Scientist: The target, a probable nicotinate-nucleotide adenylyltransferase, has this sequence: MKIGILGGGFDPVHIGHILPLMHLLNKNIIDRAIVVPCYRQPLKDDYSTPYGVRLEMALSAFRFIPEITVSDIESKLPLPSYTIYTLRELKKNHLKDNLYFIIGEDEAEQINLWHRFEDVQDYADFIIVRRYNHQKSINLKYFGNSIFADNPIIEISSTYLRELVKNKKPIMNFTPQSVIDIIQRENLYHA

The starting minibinder is: MEELEEAARALAREFARETKDPDRIEEFLREMVERMEGFGLSEDEKVDLMAILKREMREVLAE

Predicted starting complex, target first:
């Protein structure tokens, strides 16, 4: 099978994560997706929200999409949470599957800054999704066998949603209601 | 394991040169996994060998 792997903080998860995945599934570019929230506890976590809460939000956002699973695999790996080790561990359970690591155009522009970025393609090929209406300087040398998706651009970010919540603005329809319920229950993003 | 790895690398490079088709790489890798199941390799050894073969084939396609 073709399995897409989407990493991120998901703080919170939103339609900018969900809709590109649905596009890839609907176009039969991938058959399934595994969403992998980044784990950096207890060291230095750049995320304002604890891992368990971010995992819960992601689980709730994808609950009714059977082709998409959410994995806590990074919580079970040694720190730091480098992508290459996550992909290696996922590949061990998917030796006969084609793994695709899904990244945004912005991440592709900075791929050379990743820990062992040249080795990532030993475990998965890339799918580059459109994230921003932004001038691109992607080094195609690193992406020769990669898929460049034609998904609709959705120019929202978790940072934008966190600012809306901080300013007591509504975020309905930017993220599923179940995620909003968790944000309210945990009183997130007011600092 | 060294002899198996060296033989697998040579076969992967030959297949990639003859095929020149990225879509056939994953088919080859799946067949190699099946051939290696009888050798008692650990899951770590299998994934590491698969990574080596994928790299070899990617390098040939870039030539």
């Amino acid at each position: 099978m073709k399995i897409g792997i989407l990493g991120g903080g998901f703080d919170p998860v939103h339609i900018g994560h969900i809709l590109p995945l649905m596009h890839l599934l609907n176009k039969n570019i991938i058959d399934r997706a595994i969403v992998v929230p980044c784990y950096r506890q207890p060291l230095k976590d750049d995320y304002s929200t604890p891992y368990g809460v971010r995992l819960e939000m992601a689980l709730s956002a994808f609950r009714f999409i059977p082709e998409i699973t959410v994995s806590d695999i990074e919580s079970k790996l040694p720190l730091p949470s480098y992508t290459i080790y996550t992909l290696r561990e996922l590949k061990k359970n998917h030796l006969k599957d084609n793994l695709y690591f899904i990244i945004g155009e912005d991440e592709a522009e900075q791929i050379n800054l990743w820990h062992r970025f040249e080795d990532v393609q030993d475990y998965a090929d890339f799918i580059i999704v459109r994230r921003y209406n932004h001038q691109k300087s992607i080094n195609l040398k690193y992406f020769g066998n990669s898929i460049f998706a034609d998904n609709p651009i959705i120019e929202i970010s978790s940072t934008y949603l966190r600012e809306l919540v901080k300013n007591k603005k509504p975020i309905m329809n930017f993220t599923p209601q179940s995620v909003i319920d968790i944000i309210q229950r945990e009183n997130l993003y007011h600092a | 394991m060294e002899e198996l790895e060296e033989a697998a690398r040579a076969l992967a490079r030959e297949f990639a040169r003859e095929t020149k088709d990225p879509d056939r790489i994953e088919e080859f890798l799946r067949e190699m996994v099946e051939r290696m199941e009888g050798f008692g390799l650990s899951e770590d050894e299998k994934v590491d060998l698969m990574a080596i073969l994928k790299r070899e084939m990617r390098e040939v396609l870039a030539e």

Where do they meet?

Colleague: Binder helices 2 and 3 cover a site with a basic side (Arg88, Lys91, Lys92, Lys96) and an acidic side (Asp119, Asp122, Asp125), plus Leu95 and Tyr123. Residues numbered 88 and up here are the target's; all swaps are in the binder. Every structure and binding change is a model's prediction rather than an observation.

Scientist: The first step takes glutamate 26 to arginine, lysine 54 to threonine, arginine 55 to isoleucine and arginine 58 to histidine. Glu26 rests on Asn98; the others pair with the target's aspartates.

Colleague: That is predicted to bind much more weakly, with no reliable placement. Removing three positive charges from the acidic side probably costs too much.

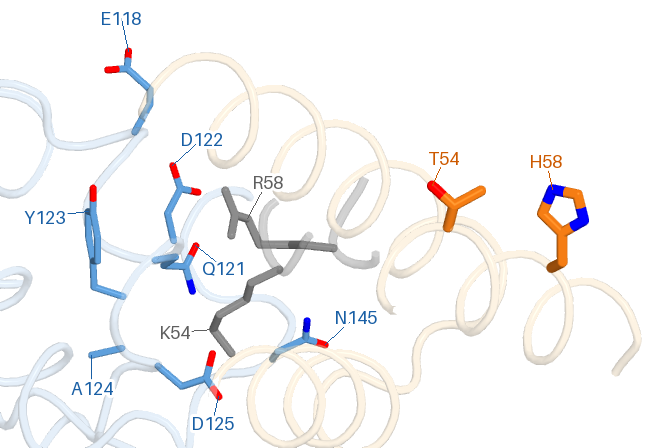
Arginine 58 to histidine and lysine 54 to threonine, overlaid on the earlier pose near Gln121, Asp122 and Asp125, with old side chains gray, new ones orange and target residues blue. These views use one predicted model apiece and draw its polar contacts as dashes; only those that persist from model to model count as bonds in the text.

Scientist: What about arginine 30 to glutamine, glutamate 34 to glutamine, lysine 54 to arginine and arginine 58 to tyrosine? The first two contact Lys96, the others Gln121 and Asp122.

Colleague: The set is predicted to be strongly deleterious. Docking becomes uncertain, perhaps because neutral residues cannot replace the salt bridges to Lys96 and Asp122.

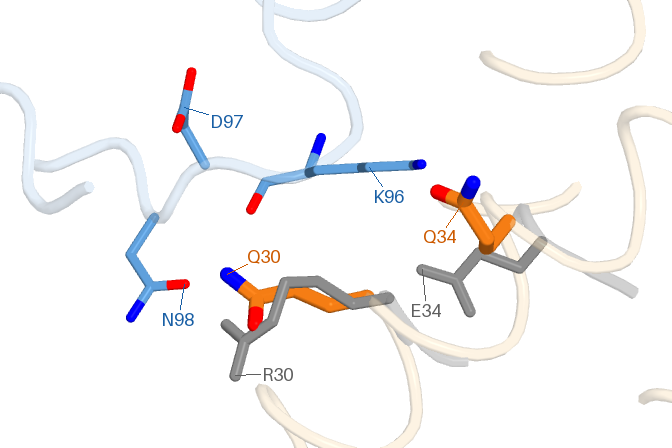
Arginine 30 and glutamate 34 to glutamine, overlaid on the earlier pose near Lys96 and Asn98.

Scientist: Take arginine 30 to glutamate, glutamate 43 to arginine, alanine 51 to arginine and arginine 58 to glutamate. Glu43 grazes Lys92 and Leu95; Ala51 lies against Asp122 and Tyr123.

Colleague: It is predicted to bind far worse, without a dependable pose. Arg43 would face Lys92 and Glu58 would face Asp122, so repulsion is plausible.

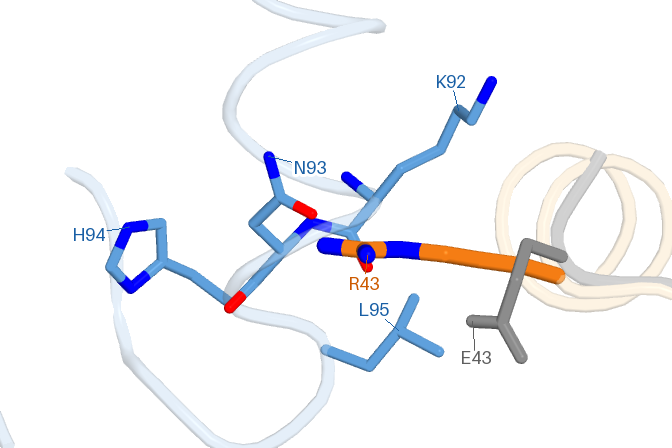
Glutamate 43 to arginine, overlaid on the earlier pose near Lys92 and Leu95.

Scientist: And glutamate 43 to leucine with arginine 55 to threonine? Arg55 bridges both Asp119 and Asp122.

Colleague: The pair is predicted to bind much more weakly. Leu43 leans on Lys92 and Thr55 hydrogen-bonds to Asp122, but Val47 slips off Arg88 and Leu95. A short, neutral side chain seems a poor substitute for one spanning two carboxylates.

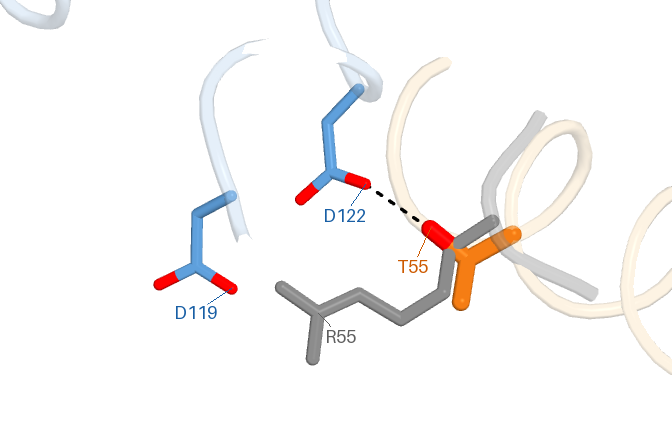
Arginine 55 to threonine, with Asp119 and Asp122.

Scientist: Next is valine 47 to leucine and lysine 54 to arginine. Val47 nestles among Arg88, Lys91, Lys92, Leu95 and Tyr123; Lys54 pairs with Asp125.

Colleague: This is predicted to bind worse. Leu47 keeps those neighbours, while Arg54 keeps the bridge and adds backbone hydrogen bonds to Gln121 and Asp122. Yet Arg30 loses its hydrogen bond to Asn98, so the extra bulk may shift the fit.

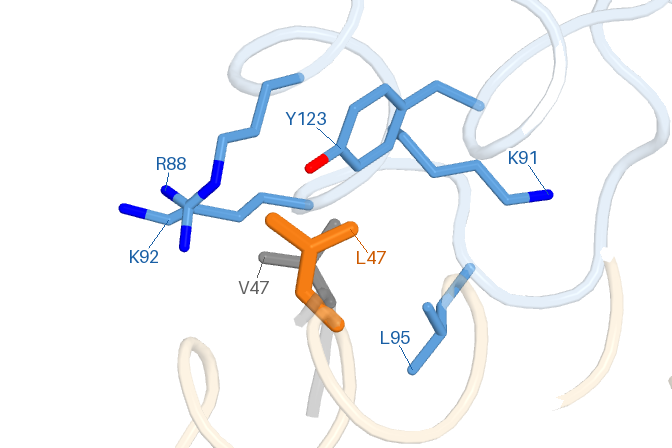
Valine 47 to leucine, among Arg88, Lys91, Lys92, Leu95 and Tyr123.

Scientist: How about arginine 13 to glutamate, away from the interface in helix 1, with alanine 51 to arginine, against Asp122 and Tyr123?

Colleague: Together they are predicted to be strongly deleterious. Arg51 gains a salt bridge to Asp122 and Glu13 stays clear of the target, so the contacts don't explain it.

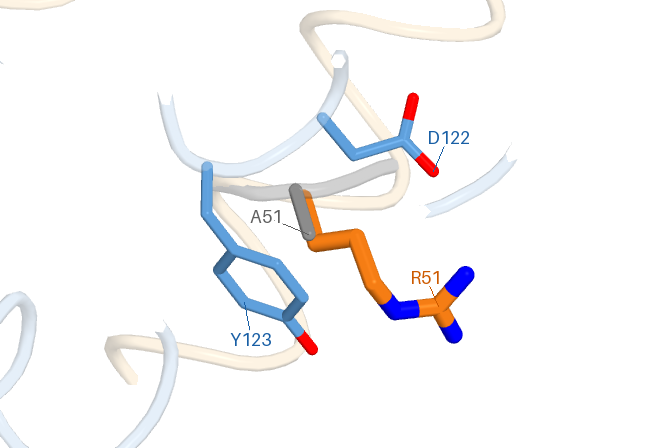
Alanine 51 to arginine, with Asp122 and Tyr123.

Scientist: Consider glutamate 43 to tyrosine, near Lys92, and arginine 58 to lysine. Arg58 holds Asp122 and the Gln121 backbone.

Colleague: That variant is predicted to bind far worse, and its position is unresolved. Lysine keeps the charge but may miss the dual grip of arginine's broad guanidinium group; the tyrosine could also be responsible.

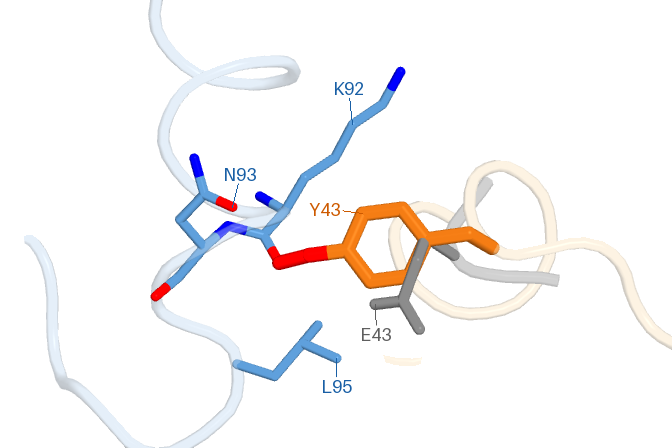
Glutamate 43 to tyrosine, near Lys92 and Leu95.

Scientist: Suppose we take aspartate 44 to tyrosine, lysine 46 to phenylalanine, valine 47 to aspartate and arginine 55 to lysine. Asp44 bridges Arg88 and Lys92, Lys46 touches Leu95, and the others occupy the hollow by Tyr123 and the acidic side.

Colleague: It is predicted to bind more weakly. The binder docks differently, and none of the four keeps a stable contact. Losing Asp44's bridges while putting a charge in Val47's hollow likely undermines the original arrangement.

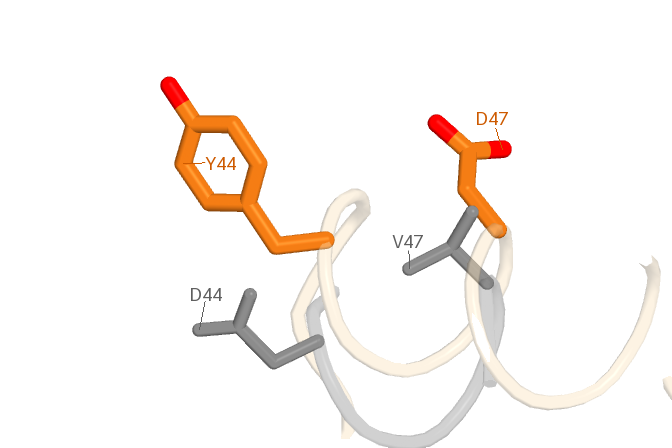
Valine 47 to aspartate and aspartate 44 to tyrosine, with the old binder overlaid on the new pose and no target residue in range.

Scientist: Then arginine 30 to lysine, glutamate 43 to glycine, valine 47 to phenylalanine and arginine 55 to isoleucine? Their partners include Asn98, Lys92, Tyr123 and Asp119, respectively.

Colleague: These are predicted to be highly deleterious, leaving no trustworthy pose. Phenylalanine may overfill the hollow, glycine can loosen a helix, and isoleucine cannot form salt bridges.

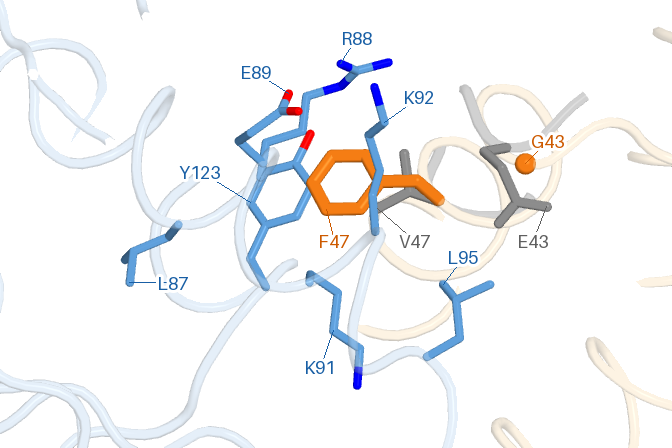
Valine 47 to phenylalanine and glutamate 43 to glycine, overlaid on the earlier pose near Lys92, Leu95 and Tyr123.

Scientist: What of aspartate 48 to leucine and lysine 54 to isoleucine? They pair with Arg88 and Asp125, respectively.

Colleague: The design is predicted to bind much more weakly and finds no clear seat. Each side of the site loses a charge partner, which hydrocarbon presumably cannot replace.

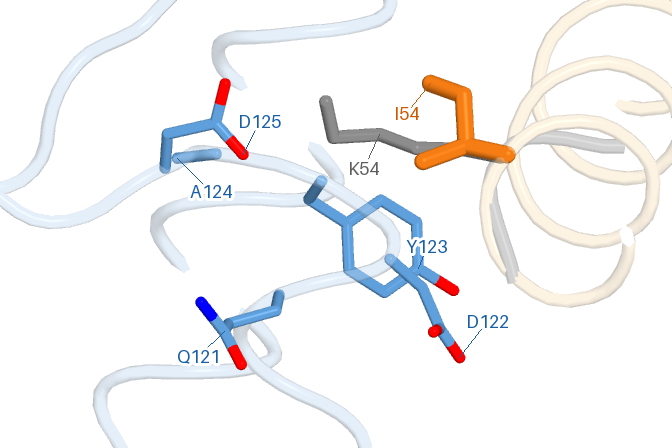
Lysine 54 to isoleucine, overlaid on the earlier pose near Asp122 and Asp125.

Scientist: Now proline 22 to histidine, aspartate 48 to tyrosine and alanine 51 to tryptophan. Pro22 touches Asn145, Asp48 holds Arg88, and Ala51 meets Tyr123.

Colleague: That is predicted to bind far worse, with the docking in doubt. Large rings may crowd the closely fitted middle of helix 3.

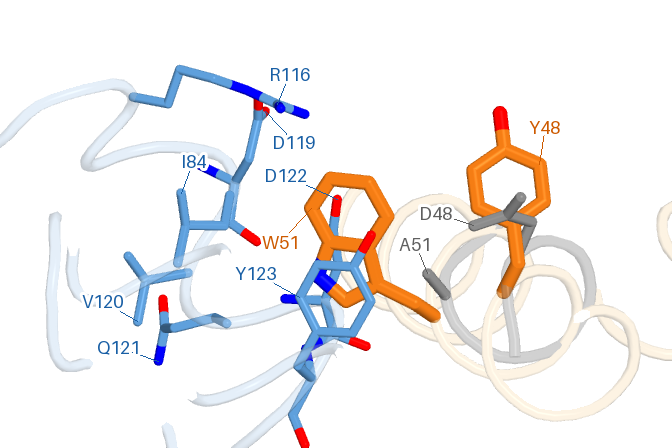
Alanine 51 to tryptophan and aspartate 48 to tyrosine, overlaid on the earlier pose near Asp119, Asp122 and Tyr123.

Scientist: And lysine 54 to arginine with arginine 58 to phenylalanine, both beside Gln121 and Asp122?

Colleague: The combination is predicted to be strongly deleterious, with no settled pose. Arg54 allowed docking alongside Leu47, so suspicion falls on phenylalanine, which lacks Arg58's charge and hydrogen-bond donors.

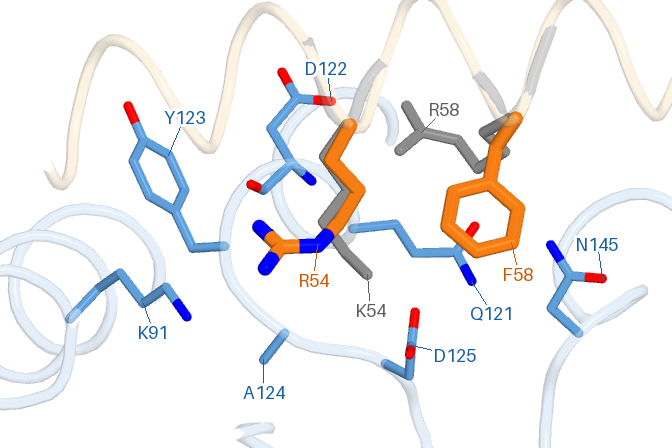
Lysine 54 to arginine and arginine 58 to phenylalanine, overlaid on the earlier pose near Gln121, Asp122 and Asp125.

Scientist: What about aspartate 23 to glutamate and methionine 36 to leucine? Both sit in helix 2 without lasting target contact.

Colleague: The pair is predicted to bind more tightly and becomes the working design. Neither new residue engages the target, though Glu34 now packs against Lys96. Glutamate favors helices more than aspartate does, so a steadier helix is one possibility.

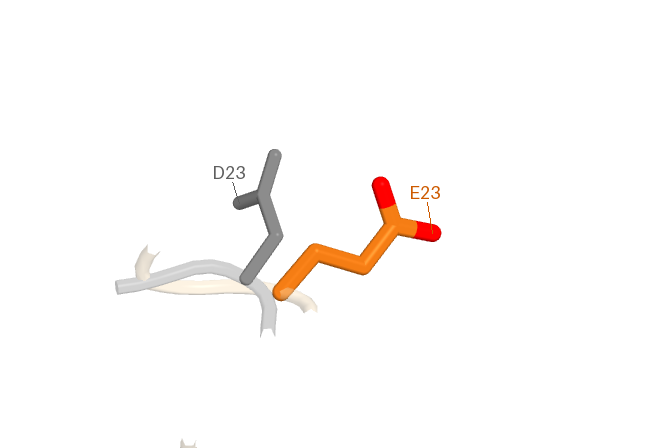
Aspartate 23 to glutamate, with no target residue in range.

Scientist: From there, take glutamate 34 to glutamine, lysine 54 to tryptophan and leucine 61 to phenylalanine. The first two bridge Lys96 and Asp125; Leu61 brushes Asn145.

Colleague: This is predicted to bind much worse. Gln34 and Phe61 make no lasting contact. Trp54 lies on Asp122 and hydrogen-bonds to the Gln121 backbone, apparently too little to offset the lost salt bridges.

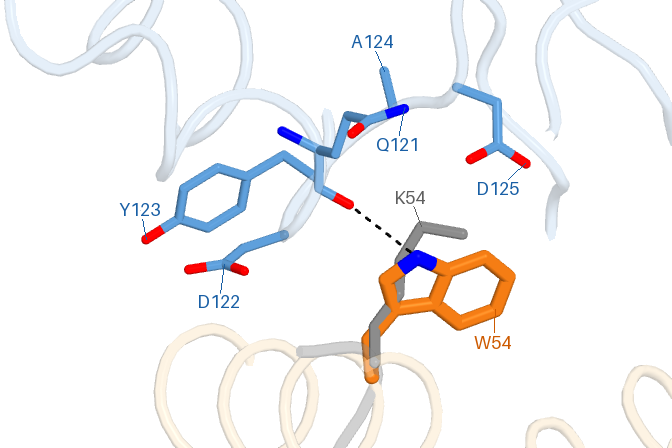
Lysine 54 to tryptophan, near Gln121, Asp122 and Asp125.

Scientist: How about glutamate 34 to lysine, aspartate 44 to asparagine, valine 47 to asparagine and arginine 58 to isoleucine? Val47 fills the hollow; the rest pair with Lys96, Arg88 and Lys92, and Asp122.

Colleague: They are predicted to be severely deleterious, and no convincing pose emerges. Breaking charge pairs across the site while making the central contact polar probably leaves little to hold it.

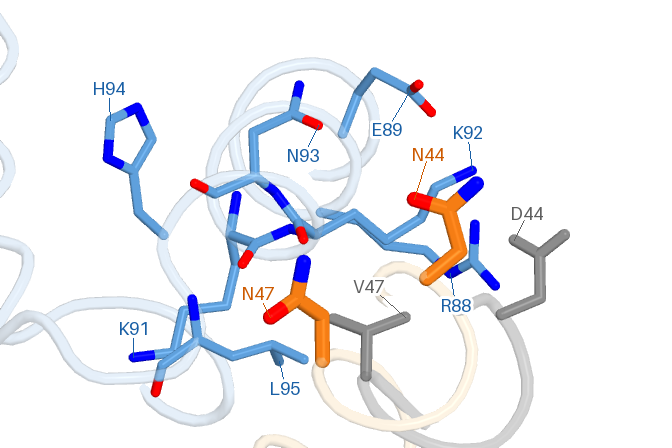
Valine 47 and aspartate 44 to asparagine, overlaid on the earlier pose near Arg88, Lys92 and Leu95.

Scientist: Consider glutamate 26 to proline, glutamate 34 to aspartate and aspartate 48 to alanine. They contact Asn98, Lys96 and Arg88, respectively.

Colleague: It is predicted to bind more weakly. Pro26 still touches Asn98 and Asp34 still bridges Lys96, but Arg88 loses its contacts with positions 44, 47 and 48. Asp48 may hold that arginine in place, though proline could also strain helix 2.

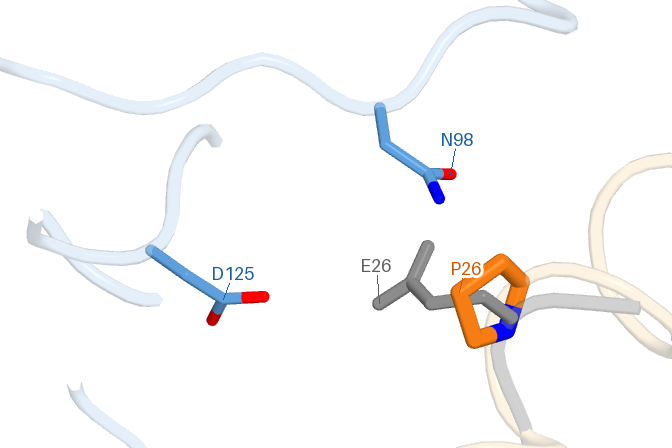
Glutamate 26 to proline, with Asn98 and Asp125.

Scientist: Take glutamate 26 to glutamine, methionine 32 to glutamine, valine 33 to alanine and glutamate 56 to asparagine. Glu26 sits near the like-charged Asp125, Val33 touches Leu95 and Lys96, and the others have no regular partner.

Colleague: The set is predicted to be beneficial and is now the working design. Gln26 hydrogen-bonds to Asn98 and Tyr100, and Ala33 keeps both neighbours. Met50 reaches Leu95 and Lys54 reaches Ala124, although Glu34's salt bridge goes. Relieved repulsion and a closer fit may contribute, but no swap is isolated.

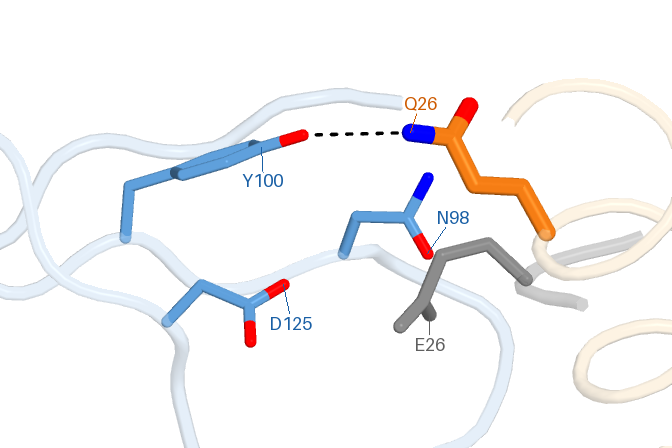
Glutamate 26 to glutamine, with Asn98, Tyr100 and Asp125.

Scientist: And glutamate 2 to proline, glutamate 43 to aspartate and methionine 57 to threonine? Only Glu43 reaches the target, skimming Lys92.

Colleague: That is predicted to bind better, so it is carried forward. Asp43 settles against Lys92, while Gln26 lets go of Asn98. The shorter acid may suit that basic edge, though the other two swaps could act indirectly.

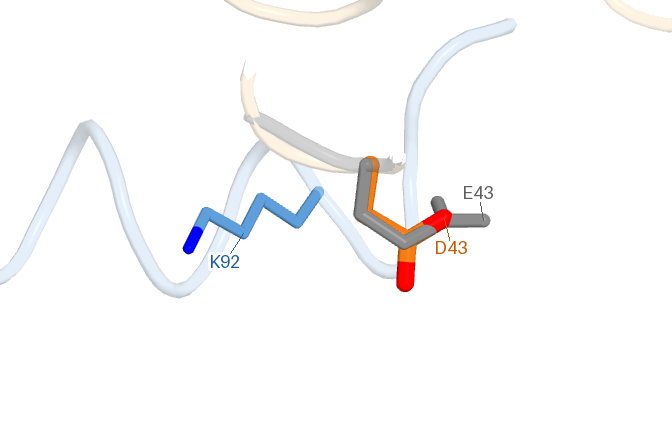
Glutamate 43 to aspartate, with Lys92.

Scientist: Which design is best overall?

Colleague: That one, which is predicted to bind much more tightly than the start, with a confidently modelled interface: MPELEEAARALAREFARETKDPERIQEFLREQAERLEGFGLSDDEKVDLMAILKRNTREVLAE

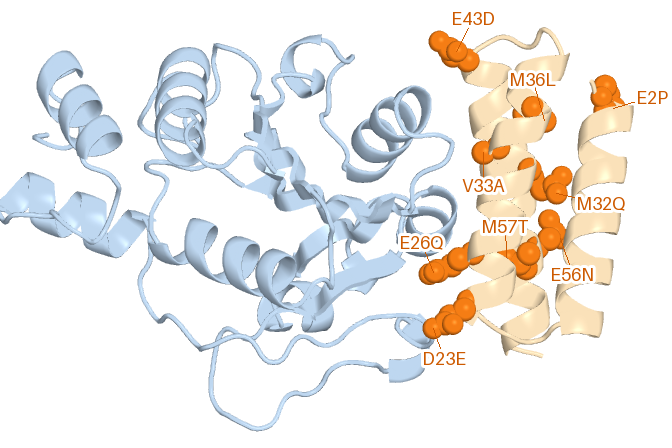
The whole final complex, with the target pale blue, the binder pale orange and side chains that differ from the start as orange spheres.

Scientist: So what does this target want?

Colleague: The predictions favor matching charges along helix 3: Asp44 and Asp48 for Arg88, with Asp44 also holding Lys92, and Lys54, Arg55 and Arg58 for the acidic side. Between them, they favor compact nonpolar residues, Val47 and Ala51, against Tyr123. At the edges, the best design has neutral, polar Gln26 by Tyr100, small Ala33 by Leu95 and acidic Asp43 by Lys92.

They disfavor bulk at 47 or 51, polarity at 47, and giving up helix 3's salt bridges, even for new hydrogen bonds. Since the swaps come in groups, each single-position preference remains an inference.